# Mutating a minibinder against Streptomyces flavodoxin

The target is a flavodoxin from Streptomyces.

Target sequence: MPPSTRENGAAVLVAYASEHGSTREIAARIAGRLTRAGHRADARPVDGAVDPDPGRYDAVVVGSAVHNQQWMPEASGYVRRHRAELGNRPVWLFSVGMSAALGRPLRSLASHHEPKNMPALRDEIHPVGTCLFSGAVRRGDLPPAGHAAFKAMGGHYGDYRDWDRIEAWADEIAHRLPEAQAA

Starting binder: MARRPSLREVLHAFYYYFGPSDPEDLRRLAALFTRDERELDELDEELERDPDLKAAFERWLERRERRR

Folding the sequences together gives this model.
Amino acid sequence: MPPSTRENGAAVLVAYASEHGSTREIAARIAGRLTRAGHRADARPVDGAVDPDPGRYDAVVVGSAVHNQQWMPEASGYVRRHRAELGNRPVWLFSVGMSAALGRPLRSLASHHEPKNMPALRDEIHPVGTCLFSGAVRRGDLPPAGHAAFKAMGGHYGDYRDWDRIEAWADEIAHRLPEAQAA
Amino acid sequence: MARRPSLREVLHAFYYYFGPSDPEDLRRLAALFTRDERELDELDEELERDPDLKAAFERWLERRERRR
Repeated sequence: MPPSTRENGAAVLVAYASEHGSTREIAARIAGRLTRAGHRADARPVDGAVDPDPGRYDAVVVGSAVHNQQWMPEASGYVRRHRAELGNRPVWLFSVGMSAALGRPLRSLASHHEPKNMPALRDEIHPVGTCLFSGAVRRGDLPPAGHAAFKAMGGHYGDYRDWDRIEAWADEIAHRLPEAQAA
Repeated sequence: MARRPSLREVLHAFYYYFGPSDPEDLRRLAALFTRDERELDELDEELERDPDLKAAFERWLERRERRR
């Protein structure tokens, strides 16, 4: 027998910064998985004109593409602007990198590094957990210099997202969110 | 006639999108552009002077270009 309230899941914001769309799609999949688990989840960009308000949610997931070994400034800035609200509720962070698309010599070396600014983010808001995912690299995502670099390093365009791992991570989040949020 | 990006532009883009995080990764990257061990040793010298990976690589490229 389920509890007396069928729609009494947690409200979850999945905030994201994305340059090429693969991070947005990961955020949408996480939100969809949380919704199937009985929570109410919204995926919202933080690189638009208006910040989503974390104060309207019981929990927050923040994700960013990684460029120059860091989160996008839009995502880092969002965390800093809202650190009081984010620090008062459960937060998860995810990063999306492109190293899986590179040729063998470089791919195995690059896949294990967290973004350089991740320790500062942890100190500001003390997230419950963090994760690093592979993204997609599509034709047209890269300007000419980026394409040349990519091919020189043995890159192969493609979708390297591990959707099973992404959904498992969303399930872990869902399990940590009580139906009757204590706080 | 489309303009090809310069080697500098290519390396800046590589750092932006895919860049390595330590000197050994950088040396392995450089090894894709040269087989000359003396040139690779010069990269190590630049990294010893200034451990900023991007700046060291740029100085290394300037040394290479002056030879060519």

All structures and binding effects here are predictions from computer-built interfaces, not measurements.

## 1. E9Q/A13L

E9Q/A13L is predicted to weaken binding. In helix 1 of the binder, Ala13 rests on the target's Ala145, which Glu9 only grazes. The mutant has no reliable pose, so I can only infer that leucine may be too bulky for such a close approach.

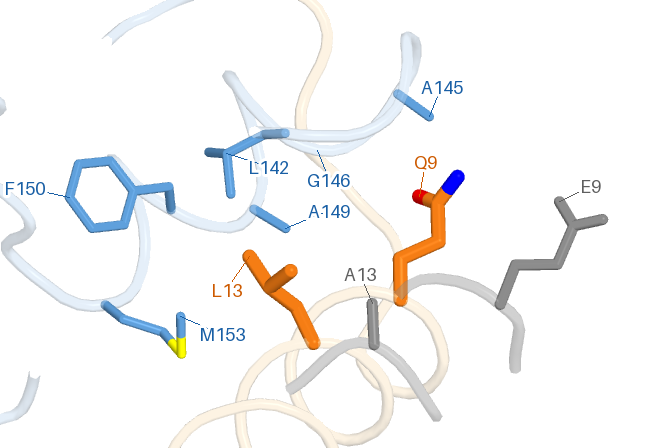
A13L and E9Q near target Ala145, Gly146 and Ala149, with old side chains gray, new ones orange and target residues blue. The close-ups each come from a single predicted structure, whose polar contacts are dashed; some don't hold up in repeat predictions, and the text doesn't count them.

## 2. E9H/D25S/F33E

E9H/D25S/F33E is predicted to be harmful. In the binder's helix 2, Asp25 lies against target Leu109, while Phe33 has no lasting target contact. With no trustworthy placement for the mutant, the cause is unclear, though a charge replacing Phe33 could disturb the binder's own packing.

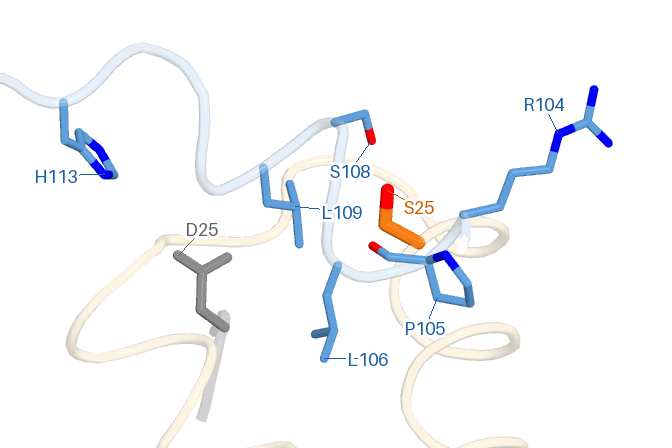
D25S, overlaid on the earlier pose, near target Arg104, Leu106 and Leu109.

## 3. Y17W/D25A/L53N

Y17W/D25A/L53N should weaken binding, according to the prediction. Binder Tyr17, in helix 1, nestles among the target's His67, Met98, Leu142, Pro143 and Gly146, where tryptophan may not fit. The mutant cannot be placed reliably, and the changes at Asp25 and at Leu53, off the interface in helix 4, could also contribute.

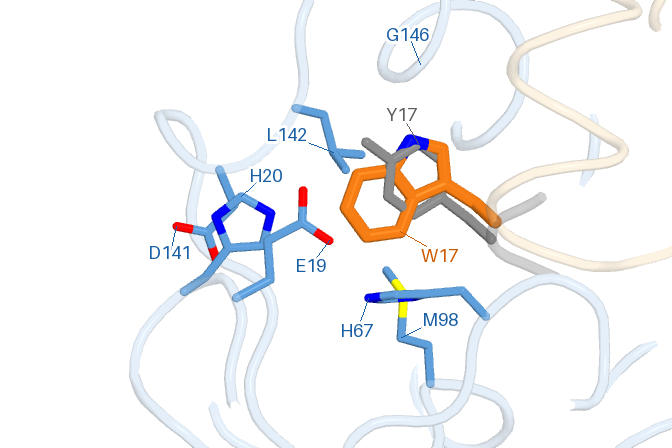
Y17W among target His67, Met98, Leu142 and Gly146.

## 4. Y17L/L29E

The prediction for Y17L/L29E is weaker binding, with no dependable pose. Leucine lacks the reach and flat ring of binder Tyr17, and glutamate puts a charge where Leu29 of helix 2 meets target Met153. Either could spoil nonpolar packing.

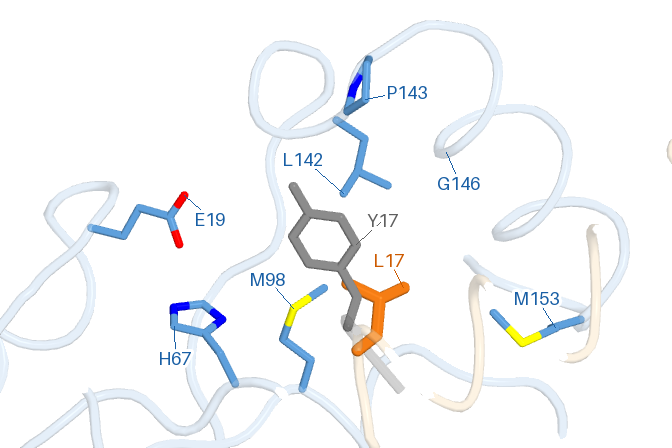
Y17L near target His67, Met98, Leu142 and Pro143.

## 5. F14I/P20L/R28I

F14I/P20L/R28I comes out as harmful in the prediction. Beforehand, binder Phe14 sits on target Met153, the loop residue Pro20 brushes Gln69, and Arg28 leans on Leu109. No convincing pose emerges afterward. Isoleucine branches close to the backbone and may suit the two helical positions poorly.

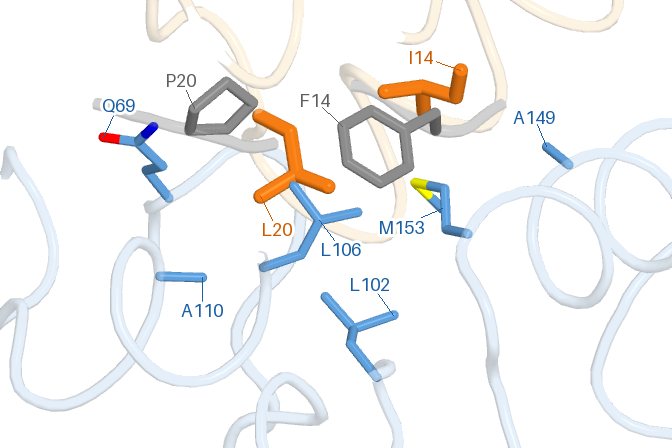
P20L and F14I near target Gln69, Leu102 and Met153.

## 6. V10A/P20L

V10A/P20L is predicted to strengthen binding and becomes the best design so far. Binder Val10 packs against target Ala148 and Ala149, whereas Ala10 just skims Ala145 and Ala149. Leu20, like the proline, only brushes target Gln69.

The pose shifts: binder Phe14 gains target Leu102 and Ala149, and Tyr15 gains Asn68, although Tyr17 leaves Gly146. A smaller residue 10 may let helix 1 settle differently, but neither mutation is tested alone.

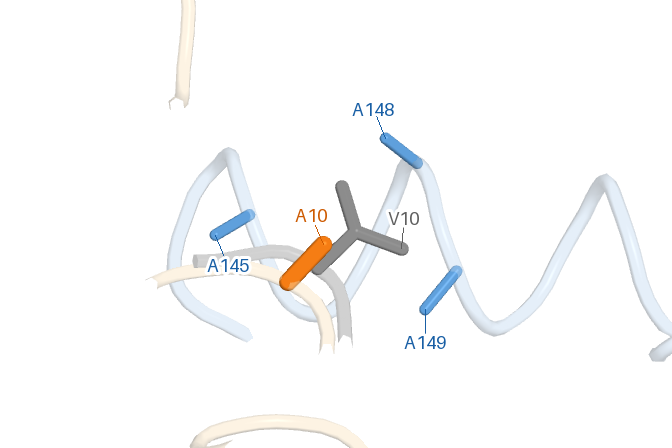
V10A facing target Ala145, Ala148 and Ala149.

## 7. E9D/Y17L

E9D/Y17L is predicted to be very harmful and yields no reliable pose. Binder Glu9 is marginal to the interface, but Tyr17 now hydrogen-bonds to target Glu19 and packs against His67, Leu142 and Pro143. Leucine has neither the hydroxyl nor the ring, making it the likelier cause.

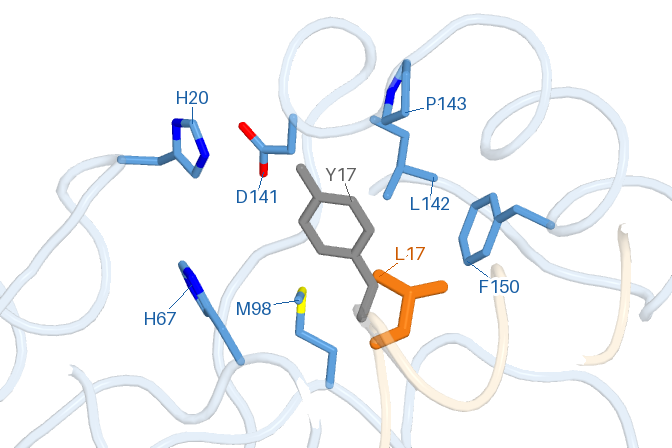
Y17L near target His67, Leu142 and Pro143.

## 8. Y15Q/Y17L/D25Y

With Y15Q/Y17L/D25Y, predicted binding weakens sharply. Besides Tyr17, this replaces binder Tyr15, which lies on target Asn68 and Gln69 and hydrogen-bonds to the latter, and Asp25, now salt-bridged to target Arg104. The mutant has no credible pose, perhaps because so much is disturbed at once.

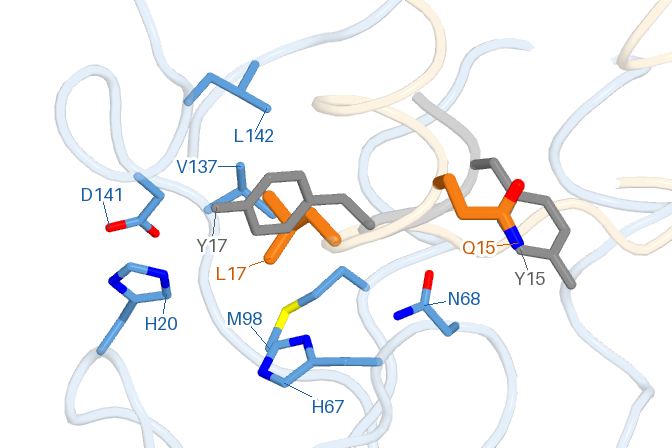
Y17L and Y15Q near target His67, Asn68 and Leu142.

## 9. F14L/D41A

F14L/D41A is predicted to be helpful, and both mutations carry forward. Binder Phe14 touches target Leu102, Ala149 and Met153, while Leu14 tucks against Gly146, Ala149 and Phe150. Binder Phe18 gains target Val137 and Leu142, and the Gly19 backbone hydrogen-bonds to Gln69, though Tyr15 loses its bond there.

Position 41, in helix 3, stays off the target. That points to leucine fitting this nonpolar surface better, without proving it.

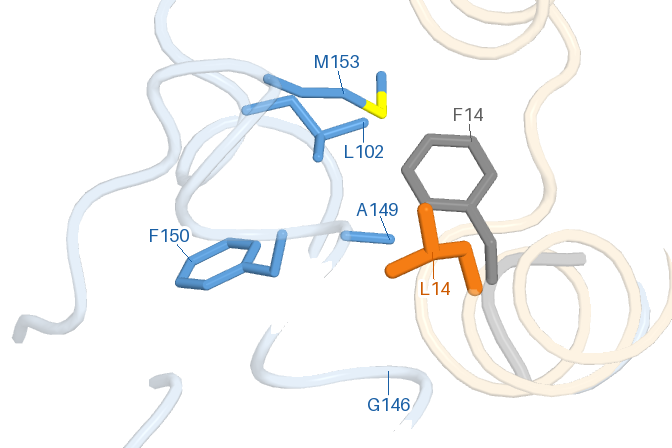
F14L against target Gly146, Ala149 and Phe150.

## 10. Y17R/D22M/L32Y

Y17R/D22M/L32Y is expected to weaken binding severely, and no pose is dependable. In the best design so far, binder Tyr17 hydrogen-bonds to the backbone of target Asp141, Asp22 in the loop pairs with Arg104, and Leu32 covers Ala149 and Ala152. Losing the ring, removing the charge pair or crowding those alanines could each be responsible.

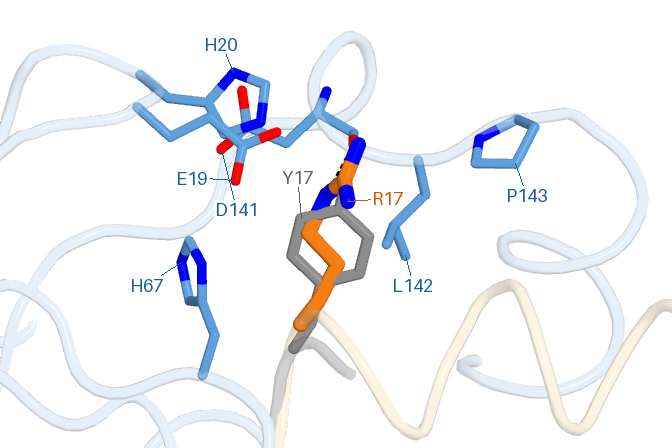
Y17R near target His67, Asp141 and Leu142.

## 11. E9M/F18Y

For E9M/F18Y, the predicted harm is large. Binder Phe18 sits in a greasy pocket of target Met98, Leu102, Val137, Leu142 and Phe150, while Glu9 hardly reaches Ala145. There is no reliable mutant pose, but burying a hydroxyl without a partner would plausibly be costly.

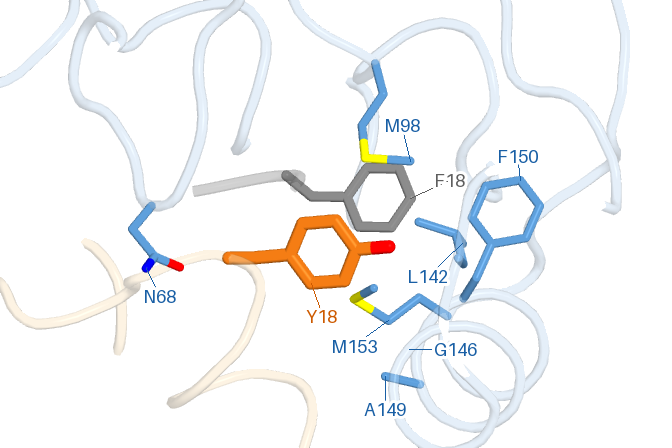
F18Y among target Met98, Leu142 and Phe150.

## 12. D25A/E45A/L53S

D25A/E45A/L53S strengthens predicted binding and is the new best design so far. Binder residue 25 trades its salt bridge with target Arg104 for packing on Met153, while positions 45 and 53 remain off the interface.

As the pose shifts, binder Pro5 gains target Pro144, Ala13 regains Ala145, and Leu14 moves from Gly146 and Phe150 to Met153. The salt bridge seems dispensable, though D25A also appears in the unfavorable mutant 3 and cannot take sole credit.

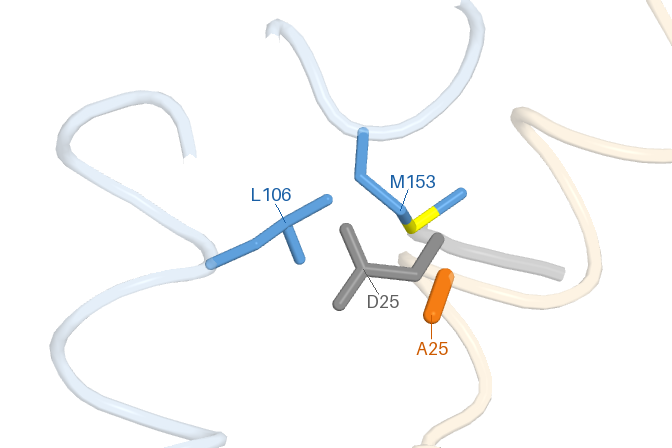
D25A near target Leu106 and Met153, with the old binder overlaid on the new pose.

## 13. D22S/R68Q

D22S/R68Q is predicted to be harmless but no improvement, so it is not kept. Binder Asp22 rests on target Leu109, whereas serine only grazes Leu106 and Leu109. The binder's last residue stays clear of the target either way. Gains and losses elsewhere may cancel, and the charge at 22 appears unnecessary in this pose.

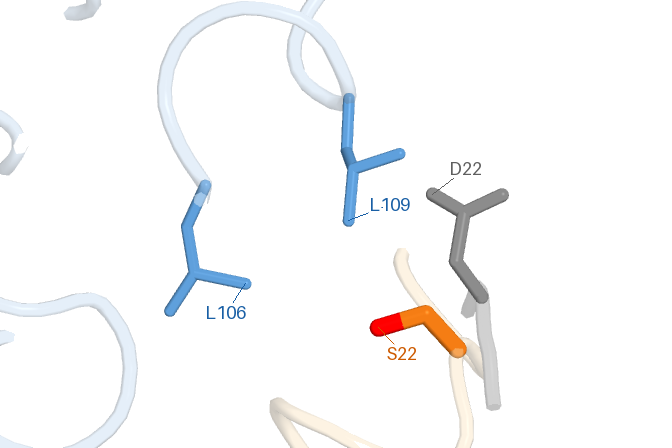
D22S beside target Leu106 and Leu109.

## 14. Y16R/F18L/E24N

Y16R/F18L/E24N is predicted to weaken binding. Binder Arg16 keeps the tyrosine's contact with target His67 and its backbone hydrogen bond with Asn68, and adds a salt bridge to Glu19. Leu18 stays in the pocket, swapping target Ala149 for Val137, while Asn24 loses the glutamate's contact with Leu106. Leucine may fill the pocket less well than phenylalanine, and the new salt bridge does not rescue the combination.

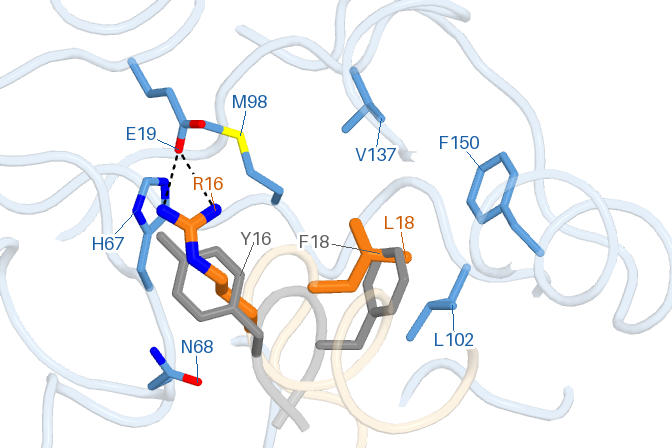
F18L and Y16R with target Glu19, His67, Met98 and Phe150.

## 15. L14F/L20G/A25H

A large loss of binding is predicted for L14F/L20G/A25H. Binder Phe14 and His25 touch the same target residues as their predecessors, but Gly20 gives up the packing that Leu20 now has on target Ala110 and Met153. Backbone hydrogen bonds from binder Tyr16 to target Asn68 and from Gly19 to Gln69 also disappear. Glycine may both strip an anchor and loosen the loop, although the bulkier rings could contribute.

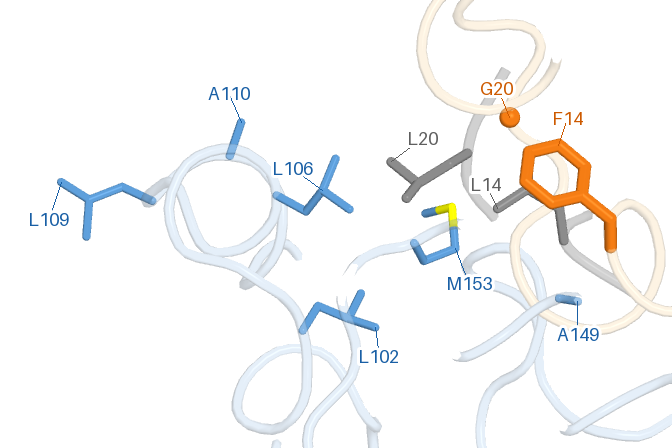
L14F and L20G near target Ala110, Ala149 and Met153.

## 16. L14I/Y17L/A25M

L14I/Y17L/A25M is predicted to do serious harm, leaving no trustworthy pose. It reshapes binder residues 14 and 25, both on target Met153, and removes the Tyr17 ring from Met98, Leu142, Pro143 and Gly146. Y17L is the main suspect, since every mutant carrying it fares badly.

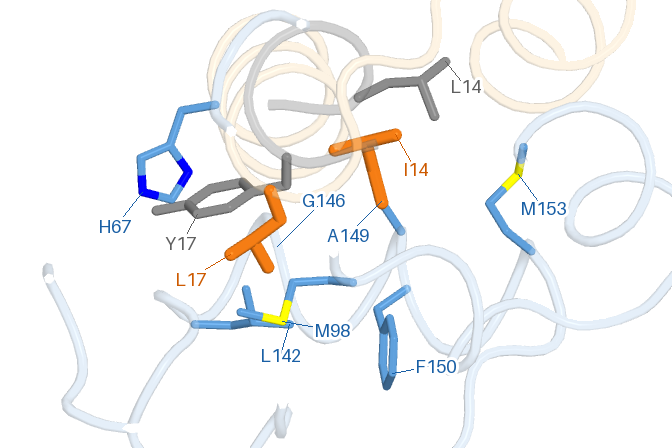
Y17L and L14I near target Met98, Leu142, Ala149 and Met153.

## 17. H12E/S21T/L32A

H12E/S21T/L32A is predicted to help and is kept. Binder positions 12 and 21 have no lasting target contact before or after, and residue 32 goes from packing on target Ala148 to skimming Ala152. Binder Tyr16 gains packing on target Asn68, but Phe18 loses Ala149, Ala25 loses Met153, and Gly19 loses its bond to Gln69. These contacts do not explain the improvement.

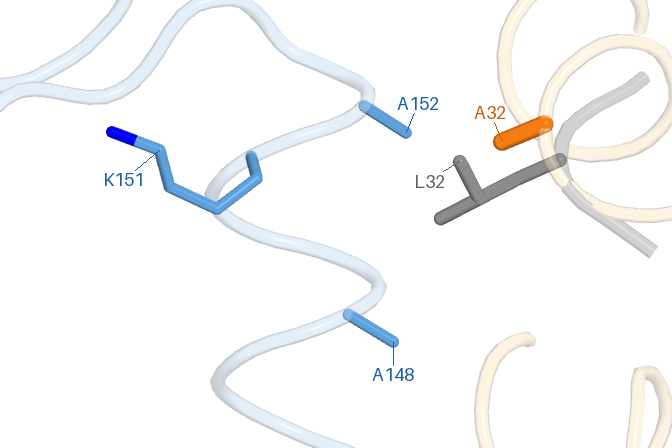
L32A near target Ala148, Lys151 and Ala152.

## What this target wants

Mutant 17 is the best design overall, carrying V10A/H12E/F14L/P20L/S21T/D25A/L32A/D41A/E45A/L53S. It has a confidently modelled interface and is predicted to bind far better than the start.

Final binder: MARRPSLREALEALYYYFGLTDPEALRRLAAAFTRDERELAELDAELERDPDSKAAFERWLERRERRR

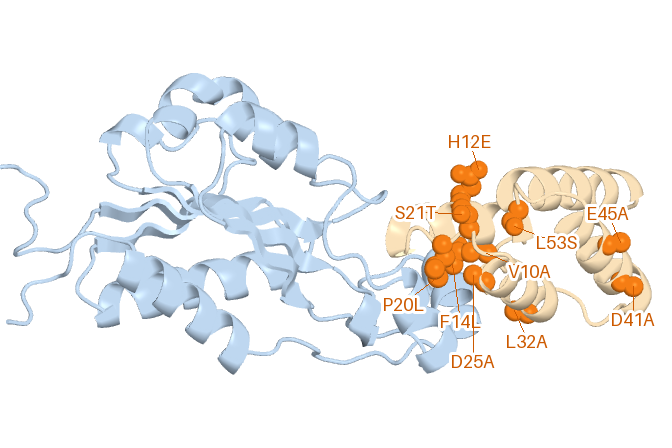
The final complex, with the target pale blue, the binder pale orange and side chains that differ from the start as orange spheres.

The predictions favor an aromatic run in the binder's helix 1. Tyr17 lies among target His67, Met98, Leu142, Pro143 and Gly146, and Phe18 against Met98, Leu102 and Phe150. Binder Tyr15 hydrogen-bonds to target Gln69 and Lys116, while Tyr16 packs on His67 and pairs its backbone with Asn68.

Around target Met153, they favor leucines at binder positions 14, 20 and 29, with Leu20 also reaching Leu109 and Ala110. Alanine suits binder positions 10, 13 and 32, facing the target's alanine-rich helix, and also works at 25.

The predictions argue against replacing binder Tyr17 with leucine, tryptophan or arginine, or Phe18 with tyrosine or leucine. They also caution against bulk at 13, isoleucine at 14, glycine at 20 and a charge at 29. Because the mutations come in groups, each warning is an inference, but nonpolar fit appears to matter more here than salt bridges.